# Optimizing a nanobody against an archaeal rRNA methyltransferase, one round at a time

Target, 23S rRNA (pseudouridine1915-N3)-methyltransferase from Candidatus Poseidoniales (possibly one domain of it): MCFLLASKRPPTHGLPSHRFPMIFCFVLGLHQGERFRQSMARVTVHFHGIPKEKAYRELIDMYAKRLKNRGVKIEFHSDKLSINAYVDRLDKLKGTLIFLDEGGELMDSIEFSNRVGRWKMETDETHLAIGPADGWPKAGDTFRRNRLSLSPLTFPHEMASSMLVEQLYRATEILRGSEYHKA

Starting nanobody (VHH), 124 residues: QVQLVESGGGLVQAGGSLKVSCAASGRTSSIYAMAWFRQAPGKEREFVSGILKEYITQYADSVKGRFTISRDNTKNTVSLQMDSLKPEDTAVYYCAASFDRDLNPFKLEEYAYWGQGTQVTVSS

Predicted starting complex, target first:
């Protein structure tokens, strides 16, 4: 179970004025650019490094395939990026950035599905970032960021990565009313 | 055996856009990773962007936010949309492929199949 909202003060990341609301496009030959943007991923998941264990790579591949048409993209970043370089790269992304962190907000699967639904309706993209294997920088602004926790338990980095992709898939299944979530 | 053929290179002014494409033929059904590398004169071939199947992407720091990779397995093609081009993007662009699901997609030596390259030139 993993959720959003990371700080003791609520983040005040209002709609950034420098982003285009590019979601209003429709067919009939009208503004087909906006229609294409309506089909673009609204949530991008960022991983530092590449899963080294074959089993975790296969799990991520499986759920990534299922998420392709659900508005979720996945990007692997090189593990040669230092922790600070990775954070700097993430900070240049347009839209809302949310760190996966043990101190982040917890929520159950239904609450997470509702959050995912809201992200997909927002004008800006949402970026979910899993930290490097050694964790986020302790200094600086990690505790000020929007943060989401997968669980109060501690997991290996690659298992946490696989779990995030599975939970996003589960959230999309809950939103479409499928029976995937029920036991 | 897999054969890779790049197309779409050319001359473009700085700030412009260009799309390069790579068509794969032969035993394409098991290709796991496809990538673009580039080589400027006097420099080593460097990673630009990669894609695992159609879903998981990678970008070099120098191109993130400007370049977009996509892959169509029904057409066995990978494309690189290059926006906001700079003179330092001038290079021969090479398409690469691997069957290995355990590869490190950032590493040149992990790719077994290569195209001949297509020249991209960005003028000032």
């Amino acid at each position: 179970m993993c959720f959003l909202l990371a700080s003791k003060r609520p983040p005040t990341h209002g709609l950034p004025s420098h982003r285009f609301p590019m979601i209003f496009c429709f067919v009939l030959g009208l503004h087909q650019g906006e229609r294409f943007r309506q089909s673009m991923a609204r949530v991008t998941v960022h991983f530092h490094g590449i899963p080294k264990e074959k089993a975790y790579r296969e799990l991520i591949d499986m759920y990534a395939k299922r998420l392709k048409n659900r508005g979720v993209k996945i990007e692997f970043h090189s593990d040669k990026l230092s922790i600070n370089a990775y954070v700097d790269r993430l900070d240049k992304l347009k839209g809302t950035l949310i760190f996966l962190d043990e101190g982040g907000e917890l929520m159950d699967s239904i609450e997470f599905s509702n959050r995912v639904g809201r992200w997909k309706m927002e004008t800006d993209e949402t970026h979910l970032a899993i930290g490097p294997a050694d964790g986020w920088p302790k200094a600086g602004d990690t505790f000020r960021r929007n943060r989401l926790s997968l669980s109060p338990l501690t997991f290996p980095h690659e298992m946490a990565s696989s779990m995030l992709v599975e939970q996003l898939y589960r959230a999309t299944e809950i939103l479409r009313g499928s029976e995937y979530h029920k036991a | 055996q897999v054969q890779l053929v790049e197309s779409g290179g050319g001359l473009v002014q700085a700030g412009g856009s260009l799309k390069v494409s790579c068509a794969a033929s032969g035993r394409t059904s098991s290709i796991y990773a496809m990538a673009w590398f580039r080589q400027a004169p006097g420099k080593e071939r460097e990673f630009v962007s990669g894609i695992l199947k159609e879903y998981i992407t990678q970008y070099a720091d120098s191109v993130k936010g400007r370049f977009t990779i996509s892959r169509d397995n029904t057409k066995n093609t990978v494309s690189l949309q290059m926006d906001s081009l700079k003179p330092e993007d001038t290079a021969v662009y090479y398409c690469a492929a691997s069957f290995d699901r355990d590869l490190n997609p950032f590493k040149l030596e992990e790719y077994a199949y290569w195209g001949q390259g297509t020249q991209v030139t960005v003028s000032s």

The structures and the binding outcomes here all come from computation; nobody has measured them. Residues are numbered sequentially along each chain as shown, not by an antibody scheme.

The enzyme methylates a pseudouridine in the large ribosomal RNA. The site has two characters. One part is helical and charged: target R57, E58, D61, K65 and, just beyond, K68, with the small A64 among them. The other is a strand, I74 to H77, whose F76 offers a greasy aromatic surface, with I50 and S78 nearby.

In the starting model, CDR2 does much of the work. I56 packs on target A64, I74 and F76, while T57 pairs backbone to backbone with I74 and F76. The binder's own D61 and K64, both framework residues, form salt bridges with target R89 and E75. CDR3 adds R101 near target R57 and D61, and F106 near I50, H77 and S78. CDR1 contributes Y32, against target D61.

Each round tests substitutions on the parent, meaning the best design so far.

## 1. Y55H, Q58T and P105V

Two of these substitutions are in CDR2 and one is in CDR3. In the parent, Y55 lies against target A64, K65 and K68, Q58 rests on F76, and P105 covers I50.

The triple variant is predicted to bind far worse, so the parent is unchanged. The model can't place the variant reliably, which leaves no new contacts to read. All three side chains touch the target, and both H55 and T58 are smaller than what they replace, so lost contact area is a plausible cause. Nothing here separates the three.

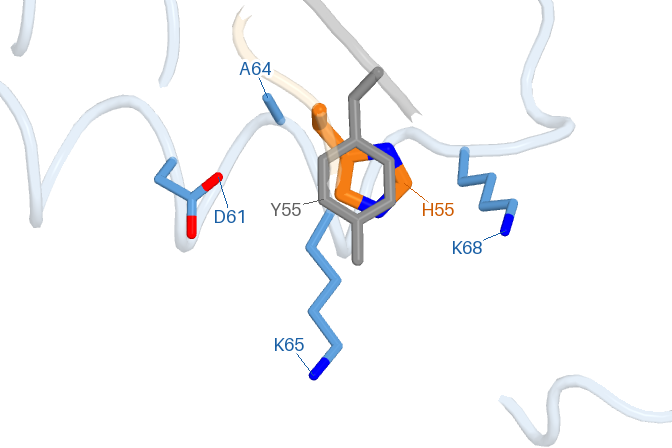
Close-up of Y55H, with the old side chain in gray, the new one in orange and target residues D61, A64, K65 and K68 in blue. In every panel, a dashed line is a polar contact in that particular model; some don't hold up in repeat predictions, and the text doesn't count them.

## 2. L52M, Y55L and Y59W

All three positions are in CDR2. L52 packs on target F76, and Y55 again covers A64, K65 and K68. Y59 packs on E75, while its backbone hydrogen-bonds to R89.

By the score, this variant is far inferior to the parent, which carries on as it was. Again the predicted complex is too uncertain to give contacts. L52M swaps one greasy side chain for another, so it looks the mildest on paper. Y55L removes an aromatic ring beside two lysines and Y59W adds bulk; either could hurt, but the round can't say which does.

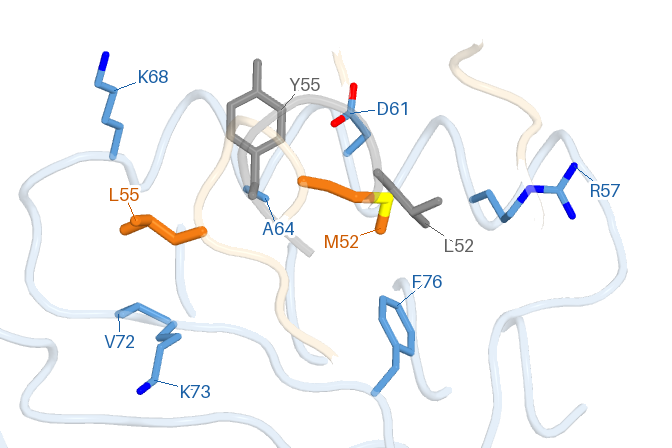
Close-up of Y55L and L52M, with target residues R57, D61, A64, K68, V72, K73 and F76.

## 3. Y32Q and R101I

This round moves to the charged helix. Y32, in CDR1, packs on target D61 and hydrogen-bonds to it. R101, in CDR3, has a salt bridge with the same D61 and a backbone hydrogen bond to R57.

The pair is expected to be a far weaker binder, and neither substitution is kept. No trustworthy placement emerges for either new side chain. Isoleucine has no charge, so it can't replace the salt bridge to target D61, and that is a likely part of the loss. The share due to Y32Q stays unknown.

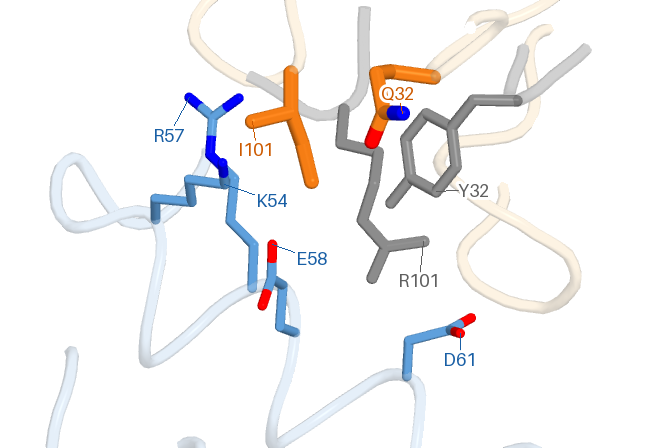
Close-up of R101I and Y32Q, with target residues K54, R57, E58 and D61.

## 4. Y32W, I56D and Q58M

Here Y32 still sits on target D61, and Q58 on F76. I56 is the central greasy contact of CDR2, packed on A64, I74 and F76.

Far worse binding is predicted, and the parent stands. The contacts can't be resolved, but I56D puts a negative charge where the parent has a hydrophobic side chain among largely nonpolar neighbors. That is probably costly, though Y32W and Q58M are not cleared by this result.

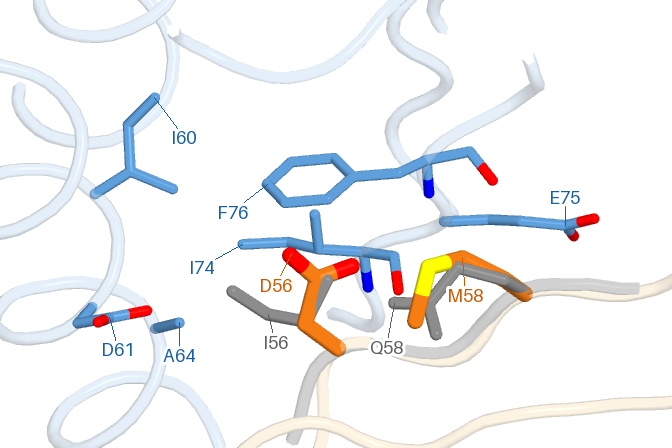
Close-up of I56D and Q58M, the variant laid onto the earlier design's pose, with target residues I60, D61, A64, I74, E75 and F76.

## 5. L52T and F106W

L52 packs on target F76 from CDR2. F106, in CDR3, packs on I50, H77 and S78.

This double variant is superior by the score and becomes the new parent, so T52 and W106 are carried forward. W106 keeps the old contacts and adds F76, while T52 no longer has a lasting contact of its own. Elsewhere there are losses: Y32 gives up its packing and hydrogen bond at target D61, and E54 trades its salt bridge with K68 for packing on D61 and K65, with its negative charge now near that of D61. The larger aromatic surface of tryptophan may outweigh this, but L52T came along with it and could also contribute.

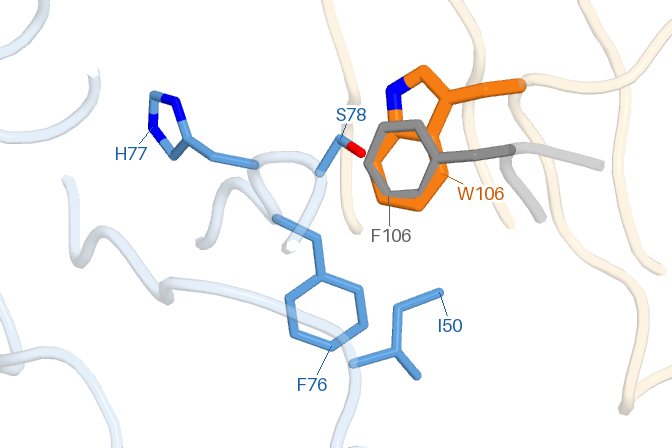
Close-up of F106W, with target residues I50, F76, H77 and S78.

## 6. E54A and W106Y

In the new parent, E54 packs on target D61 and K65 despite the like charge of D61. W106 covers I50, F76, H77 and S78.

The variant is expected to be a weaker binder, and both substitutions are dropped. A54 still touches D61 but loses K65. Y106 hydrogen-bonds to the backbone of F76 and S78, yet packs only on S78. Y32 also regains its packing and hydrogen bond at D61. The new polar contacts apparently don't make up for the smaller packed surface, although E54A may share the blame.

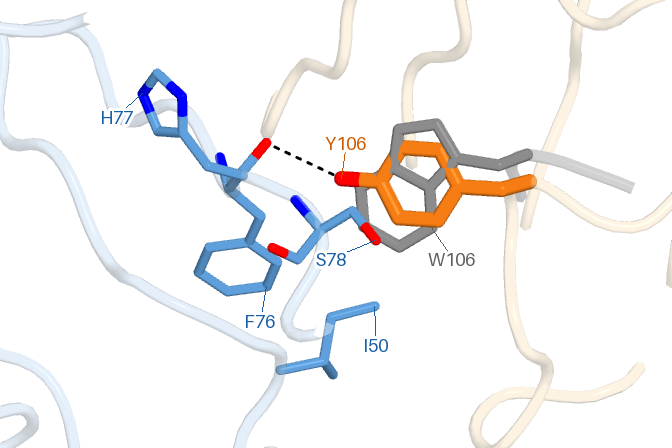
Close-up of W106Y, with target residues I50, F76, H77 and S78.

## 7. Y32F and Y59I

Y32 now makes only slight contact with target D61. Y59 packs on E75.

The score puts this variant level with the parent, which is retained. F32 has no lasting contact, and I59 only grazes E75 and R89. The binder's K64 stops packing on E75, while K107 moves out of the uncomfortable neighborhood of target K80, a like charge. Small losses and a small relief may cancel out, but the contacts don't settle it.

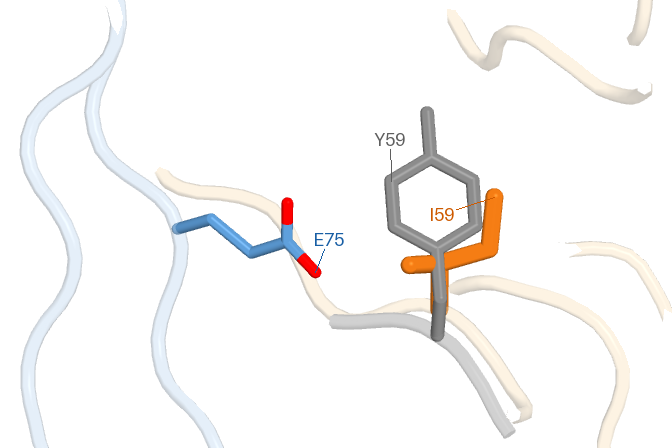
Close-up of Y59I, with target residue E75.

## 8. E54R and Y59F

E54 sits between two opposite influences, target D61 and K65, and packs on both. Y59 still leans on E75.

A far weaker binder is expected, so the parent keeps E54 and Y59. The new interface can't be modelled with any confidence. Arginine would suit D61 but clash in charge with K65, so charge alone gives no clean answer. Y59F removes just a hydroxyl group, yet the round doesn't show it to be harmless.

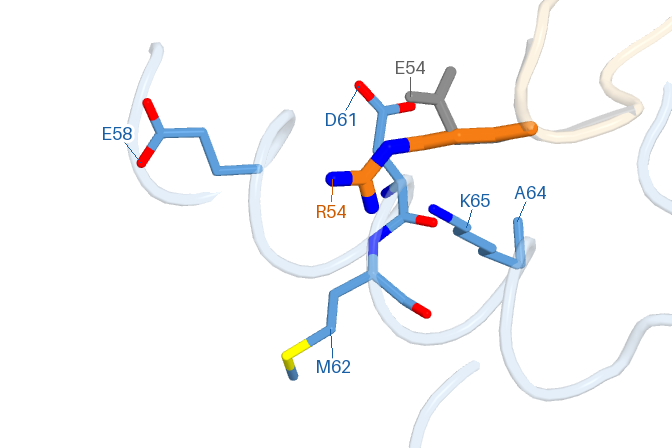
Close-up of E54R, the variant laid onto the earlier design's pose, with target residues E58, D61, M62, A64 and K65.

## 9. Y32A, Y59K and D102V

Y32 has its slight contact with target D61, and Y59 its packing on E75. D102, in CDR3, has no lasting contact with the target.

This triple is far inferior by the score, and none of it is adopted. No dependable pose comes out. K59 would bring a positive charge toward the negative E75, which sounds favorable, so simple charge matching doesn't explain the result. Which of the three is responsible remains open.

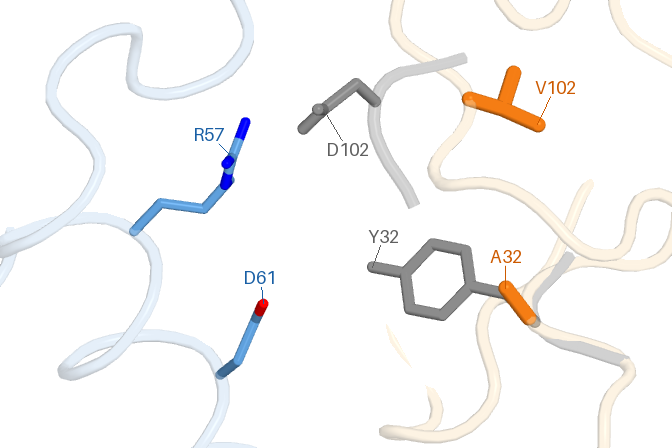
Close-up of D102V and Y32A, the variant laid onto the earlier design's pose, with target residues R57 and D61.

## 10. Y59D and K107R

Y59 is tested once more at target E75. K107, in CDR3, lies near K80, positive against positive.

Binding is predicted to be far worse, and the parent remains. The new contacts are too uncertain to describe. K107R keeps the same charge, whereas Y59D sets a negative side chain near negative E75 and gives up the aromatic ring. Repulsion there is the likelier problem, though it isn't isolated.

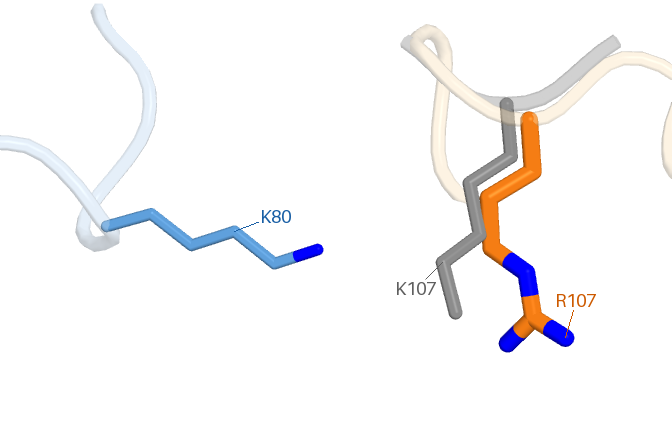
Close-up of K107R, the variant laid onto the earlier design's pose, with target residue K80.

## 11. Y32R and D102K

Y32 is still only lightly engaged with target D61, and D102 has no steady partner.

The outcome is a far weaker predicted binder, so both residues revert. Once more the model offers no reliable contacts. R32 could in principle pair with D61, but together the two substitutions make the binder more positive by three charges, facing a site that already holds R57, K65, K68 and K80. Broad repulsion is a reasonable guess.

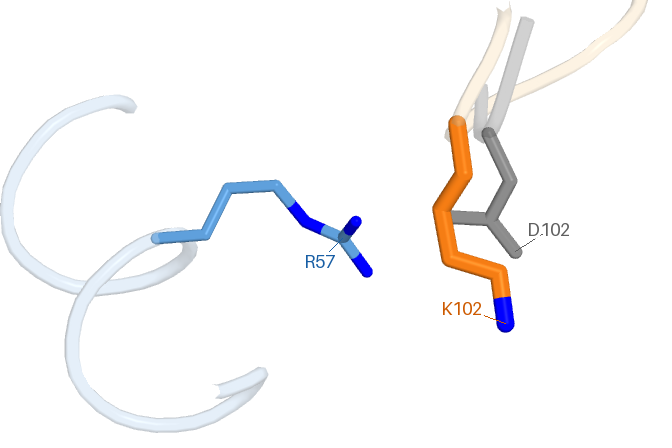
Close-up of D102K, the variant laid onto the earlier design's pose, with target residue R57.

## 12. Y55W and Q58W

In the current parent, Y55 packs on target K68 and Q58 on F76.

Two tryptophans in CDR2 give a variant that is predicted to bind worse, and the parent holds. W55 now reaches both K65 and K68, W58 keeps F76, and Y32 regains a hydrogen bond to D61. Against that, T57 loses the hydrogen bond from its side chain to the backbone of I74. The extra bulk may disturb this stretch of CDR2, so more contact isn't automatically better.

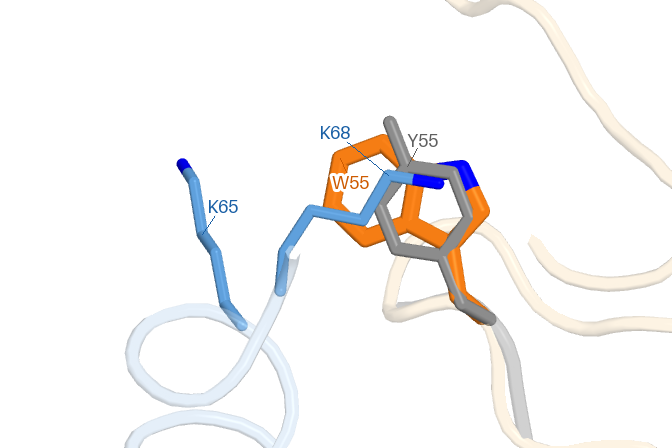
Close-up of Y55W, with target residues K65 and K68.

## 13. Q58M and N104D

Q58 packs on target F76, and N104, in CDR3, has no lasting contact.

This pair is expected to be a stronger binder than the parent and replaces it, so M58 and D104 are carried forward. M58 stays on F76, D104 comes just within reach of K80, and I56 adds packing on E75. A nonpolar side chain suits F76, and a negative one suits K80. Both inferences are plausible, but the two effects aren't separated.

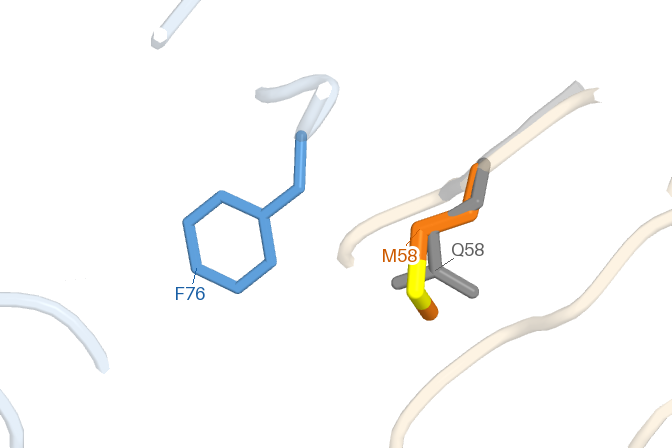
Close-up of Q58M, with target residue F76.

## 14. F99L and A112D

Both positions are in CDR3, and neither F99 nor A112 has a steady contact with the target.

The score barely distinguishes the variant from the parent, which is kept. L99 and D112 don't engage the target either, which fits the flat result.

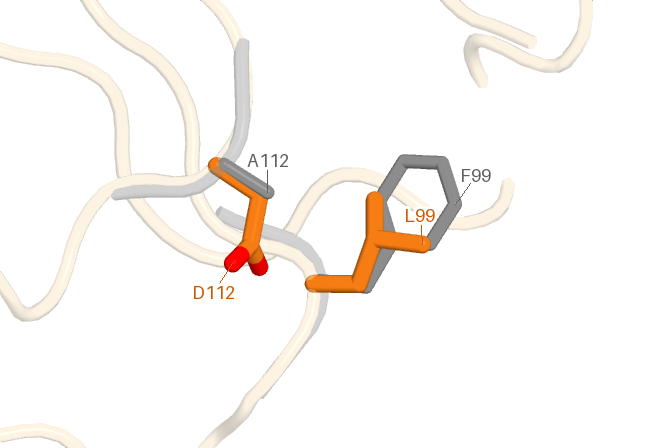
Close-up of F99L and A112D, with no target residue close enough to be drawn.

## 15. Y32E, F99L and L103A

In this parent, Y32 hydrogen-bonds to target R57. F99 and L103, both in CDR3, have no lasting contacts.

The triple variant is superior by the score and becomes the parent, with E32, L99 and A103 all retained. None of the three new side chains has a steady contact, and the hydrogen bond from Y32 is gone, so the contacts don't explain the gain. A negative charge near R57 may help at longer range, but that is only an inference.

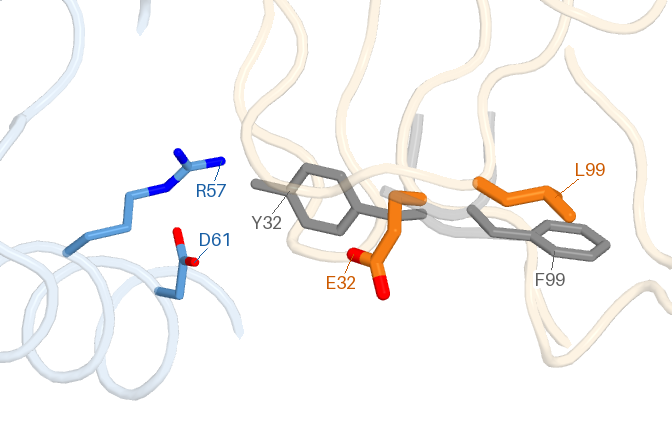
Close-up of Y32E and F99L, with target residues R57 and D61.

## The best design

The variant from round 15 is the overall best, and is predicted to bind far better than the starting nanobody. It carries Y32E, L52T, Q58M, F99L, L103A, N104D and F106W.

Final nanobody: QVQLVESGGGLVQAGGSLKVSCAASGRTSSIEAMAWFRQAPGKEREFVSGITKEYITMYADSVKGRFTISRDNTKNTVSLQMDSLKPEDTAVYYCAASLDRDADPWKLEEYAYWGQGTQVTVSS

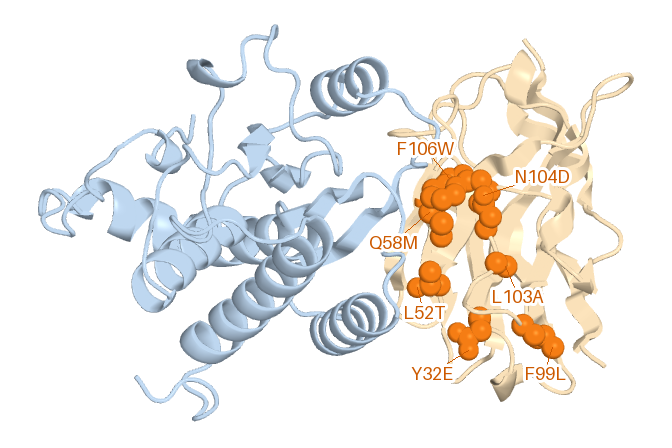
The whole final complex, with the target in pale blue, the binder in pale orange and the side chains that differ from the start as orange spheres.

## What this target wants from a binder

The predictions favor a greasy core on the target strand. Binder position 106 does best as tryptophan, spread over target I50, F76, H77 and S78; tyrosine there came with a weaker prediction, alongside E54A. I56 should stay hydrophobic, and methionine at 58 suits F76. Methionine also appears in the failed round 4, but beside I56D and Y32W, so that failure needn't be its fault.

Y55 is best left alone: histidine, leucine and tryptophan all arrive in losing combinations. Y59 tolerates isoleucine in one neutral pairing, while tryptophan, phenylalanine, lysine and aspartate appear only in variants predicted to be far worse. Keep an uncharged side chain there, with tyrosine the safe choice.

Around the charged helix, keep R101 for its salt bridge with target D61. The binder's D61 and K64, never varied, hold theirs with target R89 and E75 in the final model. E54 also looks worth keeping, since both replacements accompany losses. Negative charge at 32 and 104 goes with gains, while added positive charge at 32, 54 or 102 goes with large losses. These substitutions were always made in company, so treat each as a lead to test singly.